# Antibody mutations at the interface with an HTH arsR-type protein

The target was an HTH arsR-type domain-containing protein from Bacillus.

Target sequence: MLRAFDLDIGFYTENIKVLELLGNPTRLSMVCKLITYGSLSVSDLSKKTKIPEDLIVQHLRKLTSGNIVISERMGKRLYCRIKDDKTIEIIKVLRLLS

Starting antibody Fv, numbered sequentially along each chain: VH: EVQLVQSGAEVKKPGSSVKVSCKASGGSFRDSAISWVRQAPGQGLEWMGGILIFLNKTNYAQKFQGRVTITADESTSTAYMELSSLRSEDTAVYYCARRRTGGRIDFYSWGQGTLVTVSS VL: NFMLTQPHSVSESPGKTVTISCTRSSGGEITAYLYWYQQRPGSAPTTVIYRAIFRPSGVPDRFSGSIDSSSNSASLTISGLKTEDEADYYCQSYDVILSIIVFGGGTKLTVL

Backbone model:
């Protein structure tokens, strides 16, 4: 009854969080642009997605806290990118790039 | 520290095959992406293909499709590149290189190179 | 599939500034999947710029990278040129959809 469930609930919990964060059309659009361009500032991400910057910032906070996105600073600008290949390969399997 | 150690130089006859090994230490081998890049004498860098180890997913440059096979053995933390139907123009130094994942995609660690000479 | 074109060679005097270009052609827009490598004779390449503009730890800040979307090109700029900068320089990009890596033809930098 609970055989596989008893082995590693933590394993499933982490992966469910990733799927939950990707299950939003705004965040999914942002993730696709970050994959396509490699990294983008908040301003450039807003331009590429046509989503207002304030909404971009709100969703970036969720993606960052969920370890889907990380940021690197160059001068006073902050650039964001996808953290690992797992997310990229999920998006590619779903055929959401191009 | 991440290190890649390759097998030694080889001299091969035209029409034969060569298999070069690349042993990785440091970091998680399973979470690695390994590419093979060659450089003919006096020439530039040429990407041959690579492997995403956790998925056992390979990709090859079109020029080498059908002649190159890239594999990995997790138990020994070793990647392999086999090139068949060798010609004199395959004489080159063959590098393995380990890349970061997650969109960064730079080759941050390179093997020392393996000279393969194809002559009769 | 796209190509990356670099000048075959550039030269400049110590203390001056040199810029090496990398132009993407045969399809697609240049992206931040853009990397620069330095290679000295007999050695494996080493990264000097990743994601178009960032320096790895240990790379002098006189190395910088940029992208110009209007010319569909990237540039490596080396200021305060030193004789130890004499090397071959390669740009590299990545087609994320096809998982294909493309190198530029390389540029020989001579420091006179």
């Amino acid at each position: 009854m609970l055989r596989a469930f008893d082995l590693d609930i933590g394993f499933y919990t982490e992966n469910i969080k990733v799927l939950e964060l990707l299950g939003n059309p705004t965040r999914l659009s942002m993730v696709c642009k970050l994959i396509t361009y490699g990294s983008l500032s908040v301003s450039d991400l807003s331009k590429k997605t046509k989503i207002p910057e304030d909404l971009i910032v709100q969703h970036l906070r969720k993606l960052t806290s969920g370890n889907i996105v990380i940021s690197e600073r160059m001068g006073k600008r902050l650039y964001c990118r996808i953290k690992d290949d797992k997310t990229i390969e999920i998006i590619k399997v779903l055929r959401l790039l191009s | 520290e991440v290190q890649l150690v390759q097998s030694g130089a080889e001299v091969k006859k035209p029409g034969s095959s060569v298999k070069v090994s690349c042993k990785a230490s440091g970091g998680s081998f399973r979470d690695s992406a390994i590419s093979w890049v060659r450089q003919a004498p006096g020439q530039g860098l040429e990407w041959m293909g690579g492997i995403l180890i956790f998925l056992n997913k390979t990709n090859y440059a079109q020029k080498f499709q059908g002649r190159v096979t890239i594999t990995a053995d997790e138990s020994t933390s070793t990647a392999y590149m086999e090139l068949s139907s060798l010609r004199s123009e395959d004489t080159a130094v063959y590098y393995c290189a380990r890349r970061r994942t997650g969109g960064r995609i730079d080759f941050y660690s390179w093997g020392q190179g393996t000279l393969v000479t194809v002559s009769s | 599939n796209f190509m990356l074109t670099q000048p075959h060679s550039v030269s400049e005097s110590p203390g001056k500034t040199v810029t090496i270009s990398c132009t993407r052609s045969s399809g697609g827009e240049i992206t931040a999947y853009l990397y620069w490598y330095q290679q000295r004779p007999g050695s494996a390449p080493t990264t000097v710029i990743y994601r178009a503009i960032f320096r790895p730890s240990g790379v002098p800040d006189r190395f910088s990278g940029s992208i110009d979307s209007s010319s569909n090109s990237a540039s490596l700029t080396i200021s305060g040129l030193k004789t130890e900068d004499e090397a071959d320089y390669y740009c590299q990009s990545y087609d994320v959809i096809l998982s294909i890596i493309v190198f530029g033809g390389g540029t020989k930098l001579t420091v006179l």

All structures and binding changes here came from computer prediction, and none was measured at the bench.

## Light-chain CDR-L2 and the target's strands

Step 1, light-chain I53F, was predicted to weaken binding greatly. In the starting design, which served as the first template, Ile53 of CDR-L2 rested against target Met74 and Tyr79, two strand residues that offered a largely nonpolar surface. With phenylalanine there, the antibody could not be placed reliably on the target, so no new contacts could be read. Both side chains are hydrophobic, which suggested a problem of size or shape.

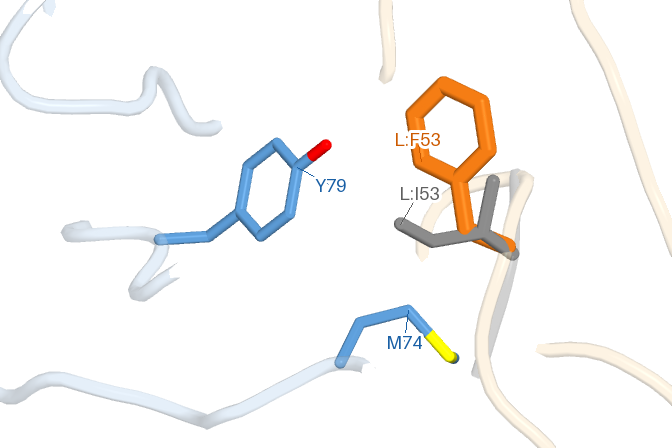
Light-chain I53F is laid onto the template's pose, with the old side chain in gray, the new one in orange and target Met74 and Tyr79 in blue. Each close-up shows one of several predicted models, with close polar atoms joined by dashes; the text counts only contacts that most of the models share.

Step 2 tried light-chain I53F+I97L, and predicted binding was again far weaker than the template's. Light-chain Ile97, in CDR-L3, had made a hydrophobic contact with the target's Leu97. Leucine kept that chemistry and only moved the branch point, but the variant had no dependable binding geometry. Since I53F alone had been so costly, the step said little about I97L.

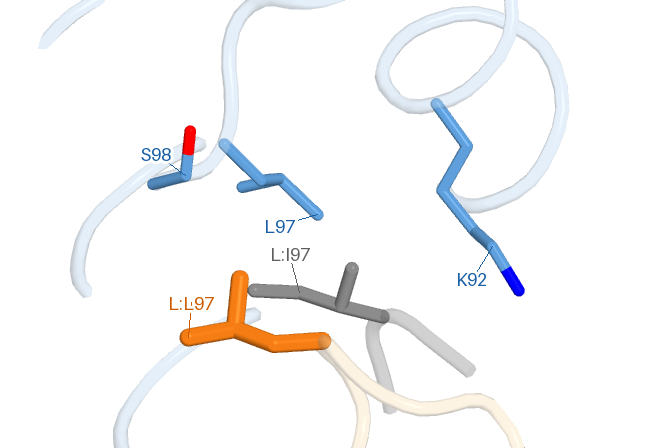
Light-chain I97L is overlaid on the template's pose beside target Lys92, Leu97 and Ser98.

In step 3, light-chain T31H+I53M underperformed badly in silico. Thr31 of CDR-L1 had leaned on target Tyr37, and histidine put a larger polar ring in its place. Methionine offered target Met74 and Tyr79 a longer, more flexible partner than isoleucine. The complex was too uncertain to show how either sat, and the loss could have come from one or both.

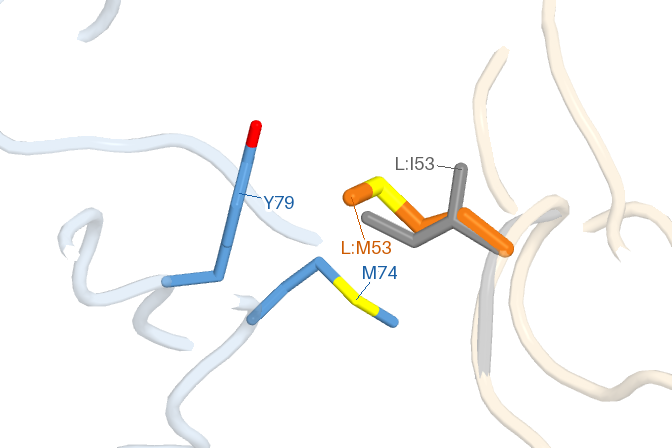
Light-chain I53M is superimposed on the template's pose next to target Met74 and Tyr79.

Step 4, heavy-chain G102R + light-chain F54Y, was strongly disfavored by the calculation. Gly102 of CDR-H3 had hydrogen-bonded through its backbone to target Asp85, while light-chain Phe54 lay against target Glu72, Met74 and Tyr79. Arginine may have crowded or constrained the heavy-chain loop, or the tyrosine hydroxyl may have fitted poorly against the strands. Without a trustworthy complex or either single mutation, the two ideas could not be separated.

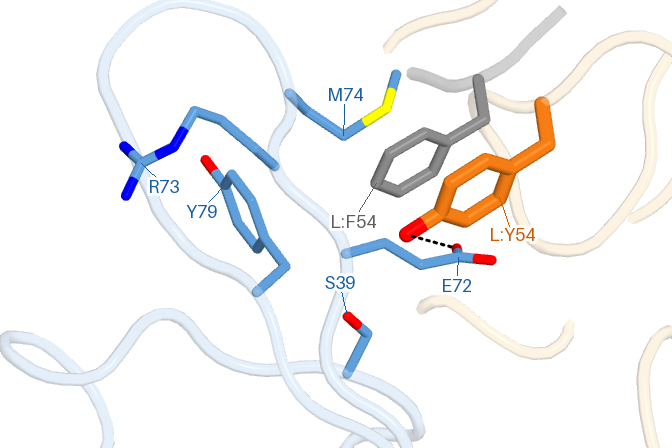
Light-chain F54Y is shown among target Ser39, Glu72, Arg73, Met74 and Tyr79.

## Light-chain CDR-L1 and the helix end at target Tyr37

Step 5, light-chain A32F, left predicted binding about the same. Ala32 had formed a backbone-to-backbone hydrogen bond with target Tyr37 and touched Gly38 in the following loop. Phenylalanine preserved both contacts and also reached target Ser39 and Tyr79. There was evidently room for a ring, but the extra contact brought no clear advantage, and the template kept alanine.

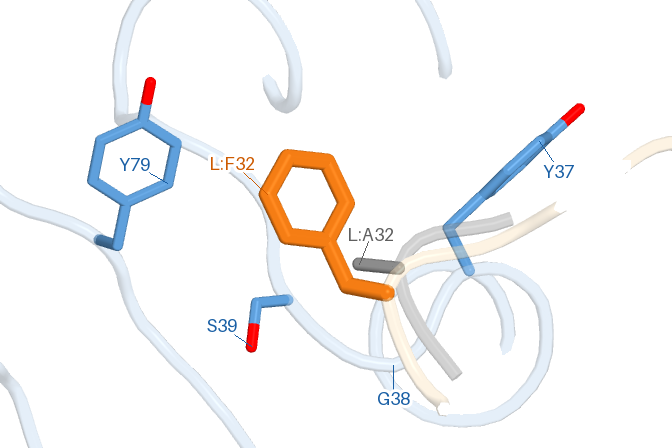
Light-chain A32F is shown with target Tyr37, Gly38, Ser39 and Tyr79.

Light-chain A32S+I53F, in step 6, was predicted to bind far more weakly. Serine could in principle have kept the backbone bond to target Tyr37, though the modelled arrangement was too doubtful to check. The phenylalanine introduced opposite target Met74 and Tyr79 was the likelier cause, given its effect alone.

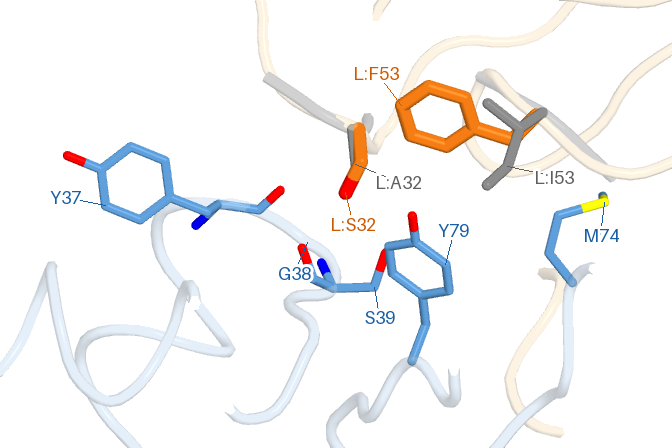
Light-chain A32S+I53F is laid onto the template's pose near target Tyr37, Gly38, Ser39, Met74 and Tyr79.

Step 7 made light-chain Y33F, which was predicted to weaken binding sharply. Tyr33 had nestled against target Ile35, Tyr37 and Gly38 and formed a hydrogen bond to the backbone of Ile35. Phenylalanine lacks only the hydroxyl, yet the variant found no convincing position on the target. Backbone carbonyls near the end of a helix often need an outside donor, so that hydroxyl probably served as an anchor.

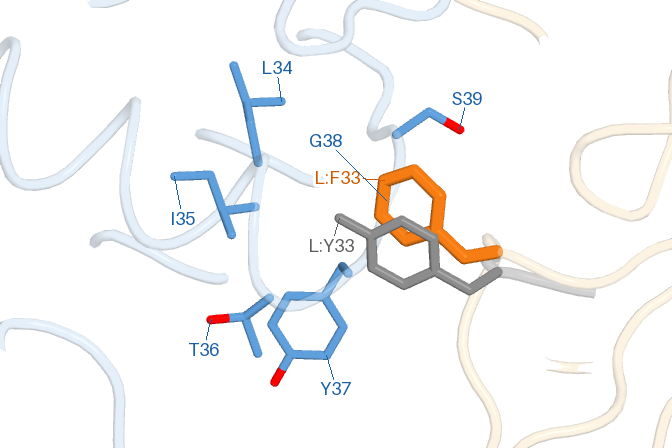
Light-chain Y33F is overlaid on the template's pose along the target stretch from Leu34 to Ser39.

## CDR-L3, the heavy-chain loops and the helix bearing target Lys92

Step 8, light-chain E29V+V96W, underperformed the template in silico by a wide margin. Glu29 of CDR-L1 had only grazed target Tyr37 and Lys48. Val96 of CDR-L3 was more engaged, touching target Ile35 while its backbone hydrogen-bonded to target Lys92. Crowding by the much larger tryptophan was a plausible cause, but the complex was poorly defined and E29V could not be excluded.

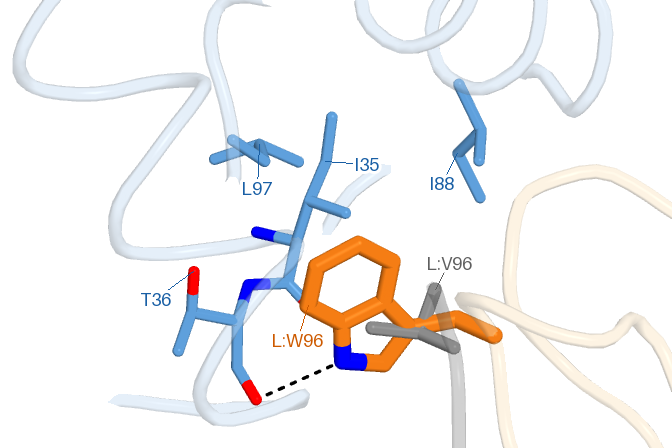
Light-chain V96W is shown with target Ile35, Thr36, Ile88 and Leu97.

With heavy-chain K57I + light-chain S99I in step 9, predicted binding was much weaker. Lys57 of CDR-H2 had formed a salt bridge with target Glu89, although it also lay near the like charge of target Lys92. Light-chain Ser99 had hydrogen-bonded to that same Lys92. Isoleucine could supply neither polar interaction, and no reliable complex emerged. Those losses may have outweighed any relief of repulsion.

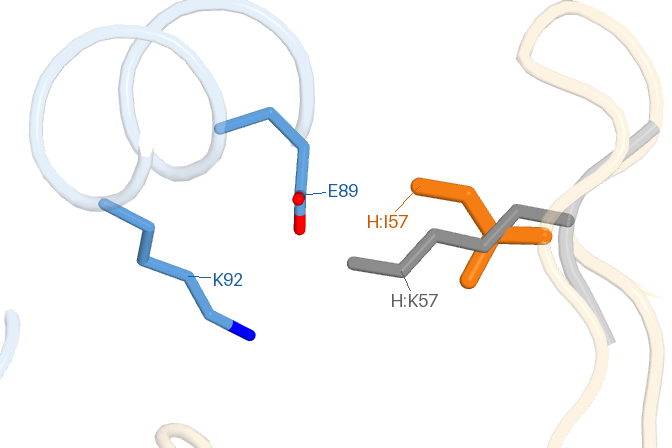
Heavy-chain K57I is shown beside target Glu89 and Lys92.

Step 10, heavy-chain R99N, was predicted to strengthen binding and became the new template. Arg99 of CDR-H3 had formed a salt bridge with target Asp85, whereas asparagine made no consistent contact with the target. Elsewhere, light-chain Glu29 gained a hydrogen bond to target Tyr37. The local contacts did not explain the gain, though the smaller, neutral residue may have let the antibody settle a little differently.

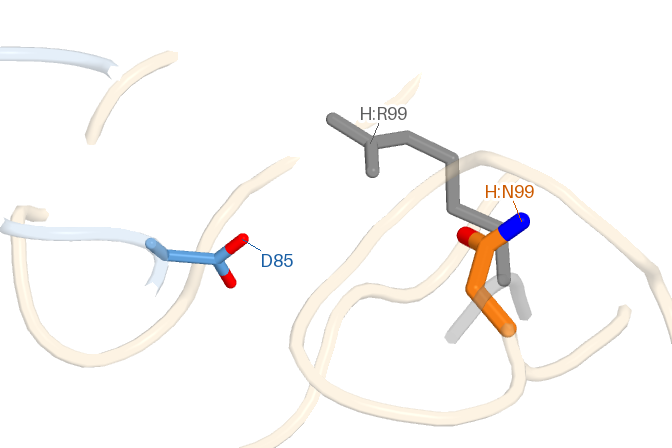
Heavy-chain R99N is shown with target Asp85.

## The target's Gly38 loop and neighboring strands

In step 11, heavy-chain G102S + light-chain A32Y was predicted to bind more tightly than the R99N template, and both mutations were carried forward. Heavy-chain Gly102 had by then only brushed target Lys83 and Asp85, and serine was similarly peripheral, near Lys83 and Asp84. Light-chain Tyr32 kept alanine's backbone bond to target Tyr37 and its contacts with Gly38 and, in this template, Ser39. It also reached target Tyr79.

The surroundings shifted too. Heavy-chain Leu52 gained contact with target Asp85, and heavy-chain Arg104 with target Ile70. Light-chain Arg51 traded its salt bridge with target Glu72 for a hydrogen bond to the Gly38 backbone, and light-chain Tyr33 no longer lay against target Tyr37. The new aromatic contact was an attractive explanation, but phenylalanine had reached the same residues in step 5 without benefit, so the credit belonged to the pair.

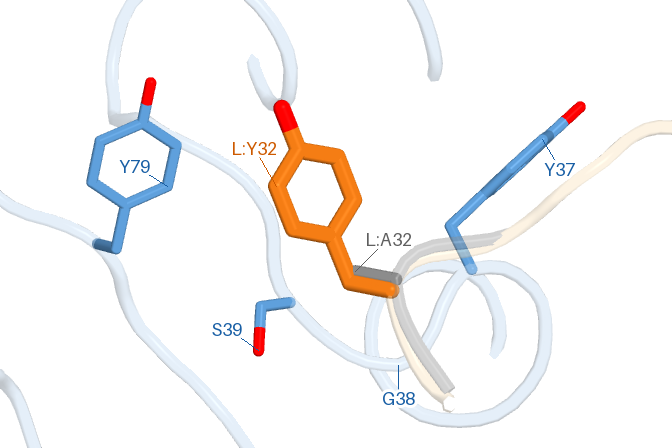
Light-chain A32Y is shown against target Tyr37, Gly38, Ser39 and Tyr79.

Step 12 repeated light-chain I53F on the updated template, where it was again heavily disfavored by the calculation. Isoleucine had still been resting on target Met74 and Tyr79, and phenylalanine once more left the antibody's placement uncertain. The same result in two backgrounds supported the inference that this spot suited a compact aliphatic side chain better than a ring.

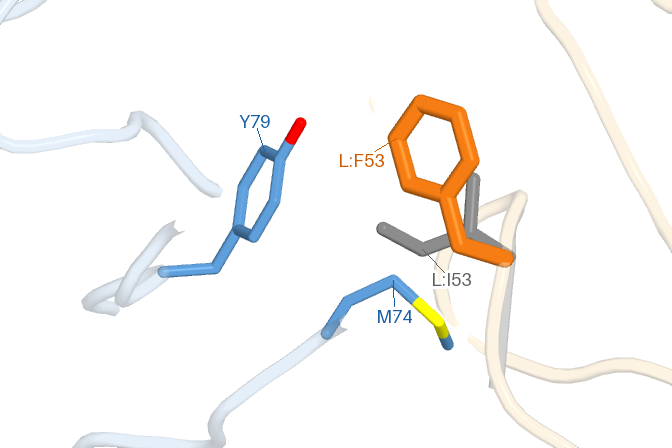
Light-chain I53F is laid onto the updated template's pose beside target Met74 and Tyr79.

Step 13, light-chain Y33M+V96I, was predicted to bind much more weakly. Methionine removed both the ring that had lain on target Ile35 and Gly38 and the hydroxyl that had bonded to the Ile35 backbone. Isoleucine added a carbon where light-chain Val96 had met target Ile35 and Lys92. No credible complex was available to inspect, but step 7 made the loss of tyrosine the stronger suspect.

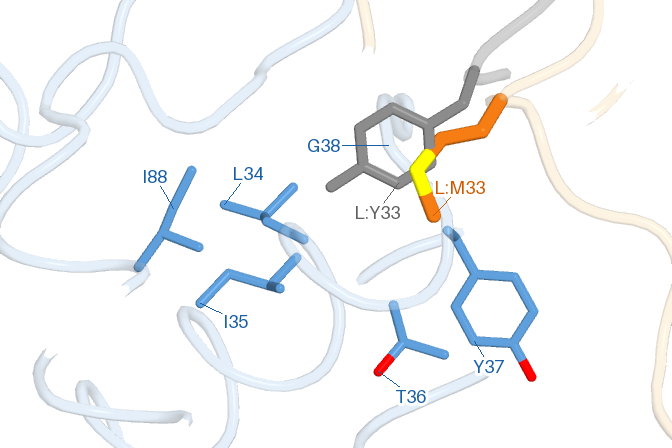
Light-chain Y33M is shown with target Leu34 through Gly38 and Ile88.

Step 14 combined heavy-chain L52K + light-chain Y32S, and predicted binding was weaker. Leu52 of CDR-H2 had lain across target Asp85 and Glu89. Lysine formed a salt bridge with Glu89 but also approached the positive target Lys92. Light-chain Ser32 kept the main-chain bond to target Tyr37 and added hydrogen bonds to the backbones of Tyr37 and Ser39, giving up the ring's packing.

Light-chain Arg51 regained its salt bridge with target Glu72, but light-chain Tyr50 lost its packing there, and heavy-chain Arg104 lost both its contact with target Ile70 and its backbone bond to target Arg81. The new polar interactions apparently did not repay these losses, though neither mutation could be blamed alone.

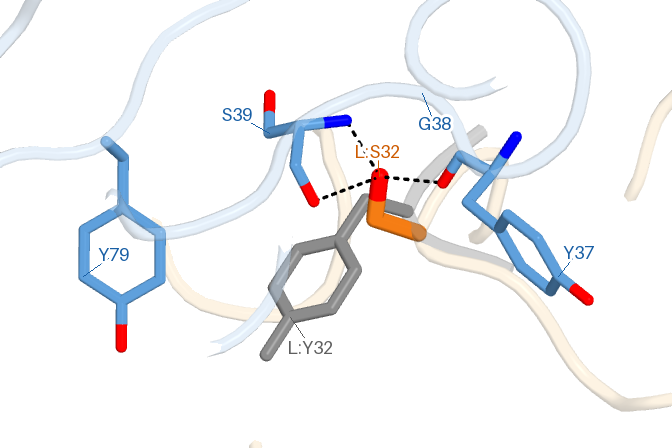
Light-chain Y32S is shown beside target Tyr37, Gly38, Ser39 and Tyr79.

In step 15, light-chain F54P was predicted to weaken binding severely. The phenyl ring had spanned target Glu72, Met74 and Tyr79, whereas proline reached only Met74. Across the interface, heavy-chain Leu52 lost contact with target Asp85 and Glu89, and heavy-chain Arg104 with target Ile70. Proline's smaller surface and constrained backbone may have changed how the whole antibody sat.

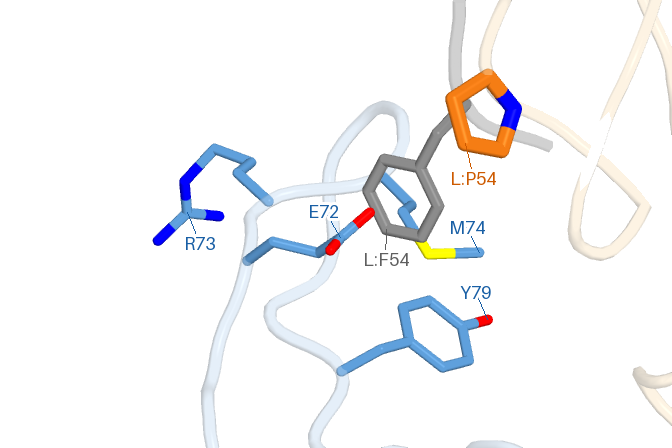
Light-chain F54P is shown with target Glu72, Arg73, Met74 and Tyr79.

## The whole interface

The best design was the template from step 11, carrying heavy-chain R99N+G102S and light-chain A32Y. It was predicted to bind far more tightly than the starting antibody, with a confidently modelled interface.

Final sequence: VH: EVQLVQSGAEVKKPGSSVKVSCKASGGSFRDSAISWVRQAPGQGLEWMGGILIFLNKTNYAQKFQGRVTITADESTSTAYMELSSLRSEDTAVYYCARNRTSGRIDFYSWGQGTLVTVSS VL: NFMLTQPHSVSESPGKTVTISCTRSSGGEITYYLYWYQQRPGSAPTTVIYRAIFRPSGVPDRFSGSIDSSSNSASLTISGLKTEDEADYYCQSYDVILSIIVFGGGTKLTVL

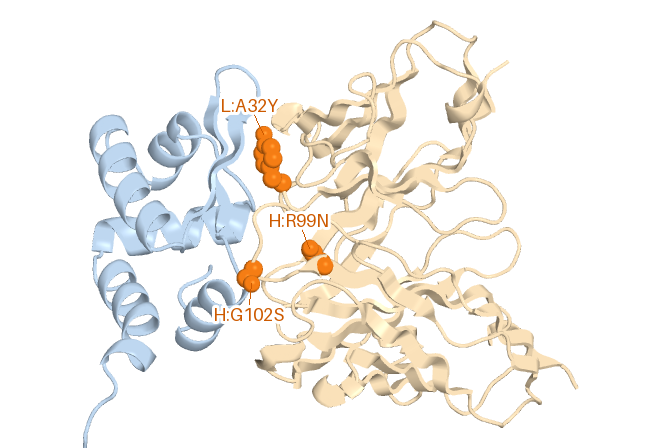
The final complex is shown with the target in pale blue, the antibody in pale orange and the side chains that differ from the start as orange spheres.

On the light chain, the predictions favored compact, hydrophobic Ile53 and aromatic Phe54 against target Met74 and Tyr79, with Tyr33 offering its hydroxyl to the target's Ile35 backbone. Position 32 bonded to target Tyr37 through its backbone and had room for a ring, with tyrosine favored in combination with heavy-chain Ser102.

Along the target helix bearing Asp85, Glu89 and Lys92, the calculation preferred neutral asparagine to arginine at heavy-chain position 99. The best design also kept hydrophobic Leu52 and positive Lys57 on the heavy chain, and small Val96 and polar Ser99 on the light chain, although these were changed only in pairs.

The clearest things to avoid were phenylalanine at light-chain position 53, proline at 54 and loss of the hydroxyl at 33. Extra salt bridges were no guarantee of stronger predicted binding, and the predictions generally favored well-fitted packing with intact hydrogen bonds to the target's backbone.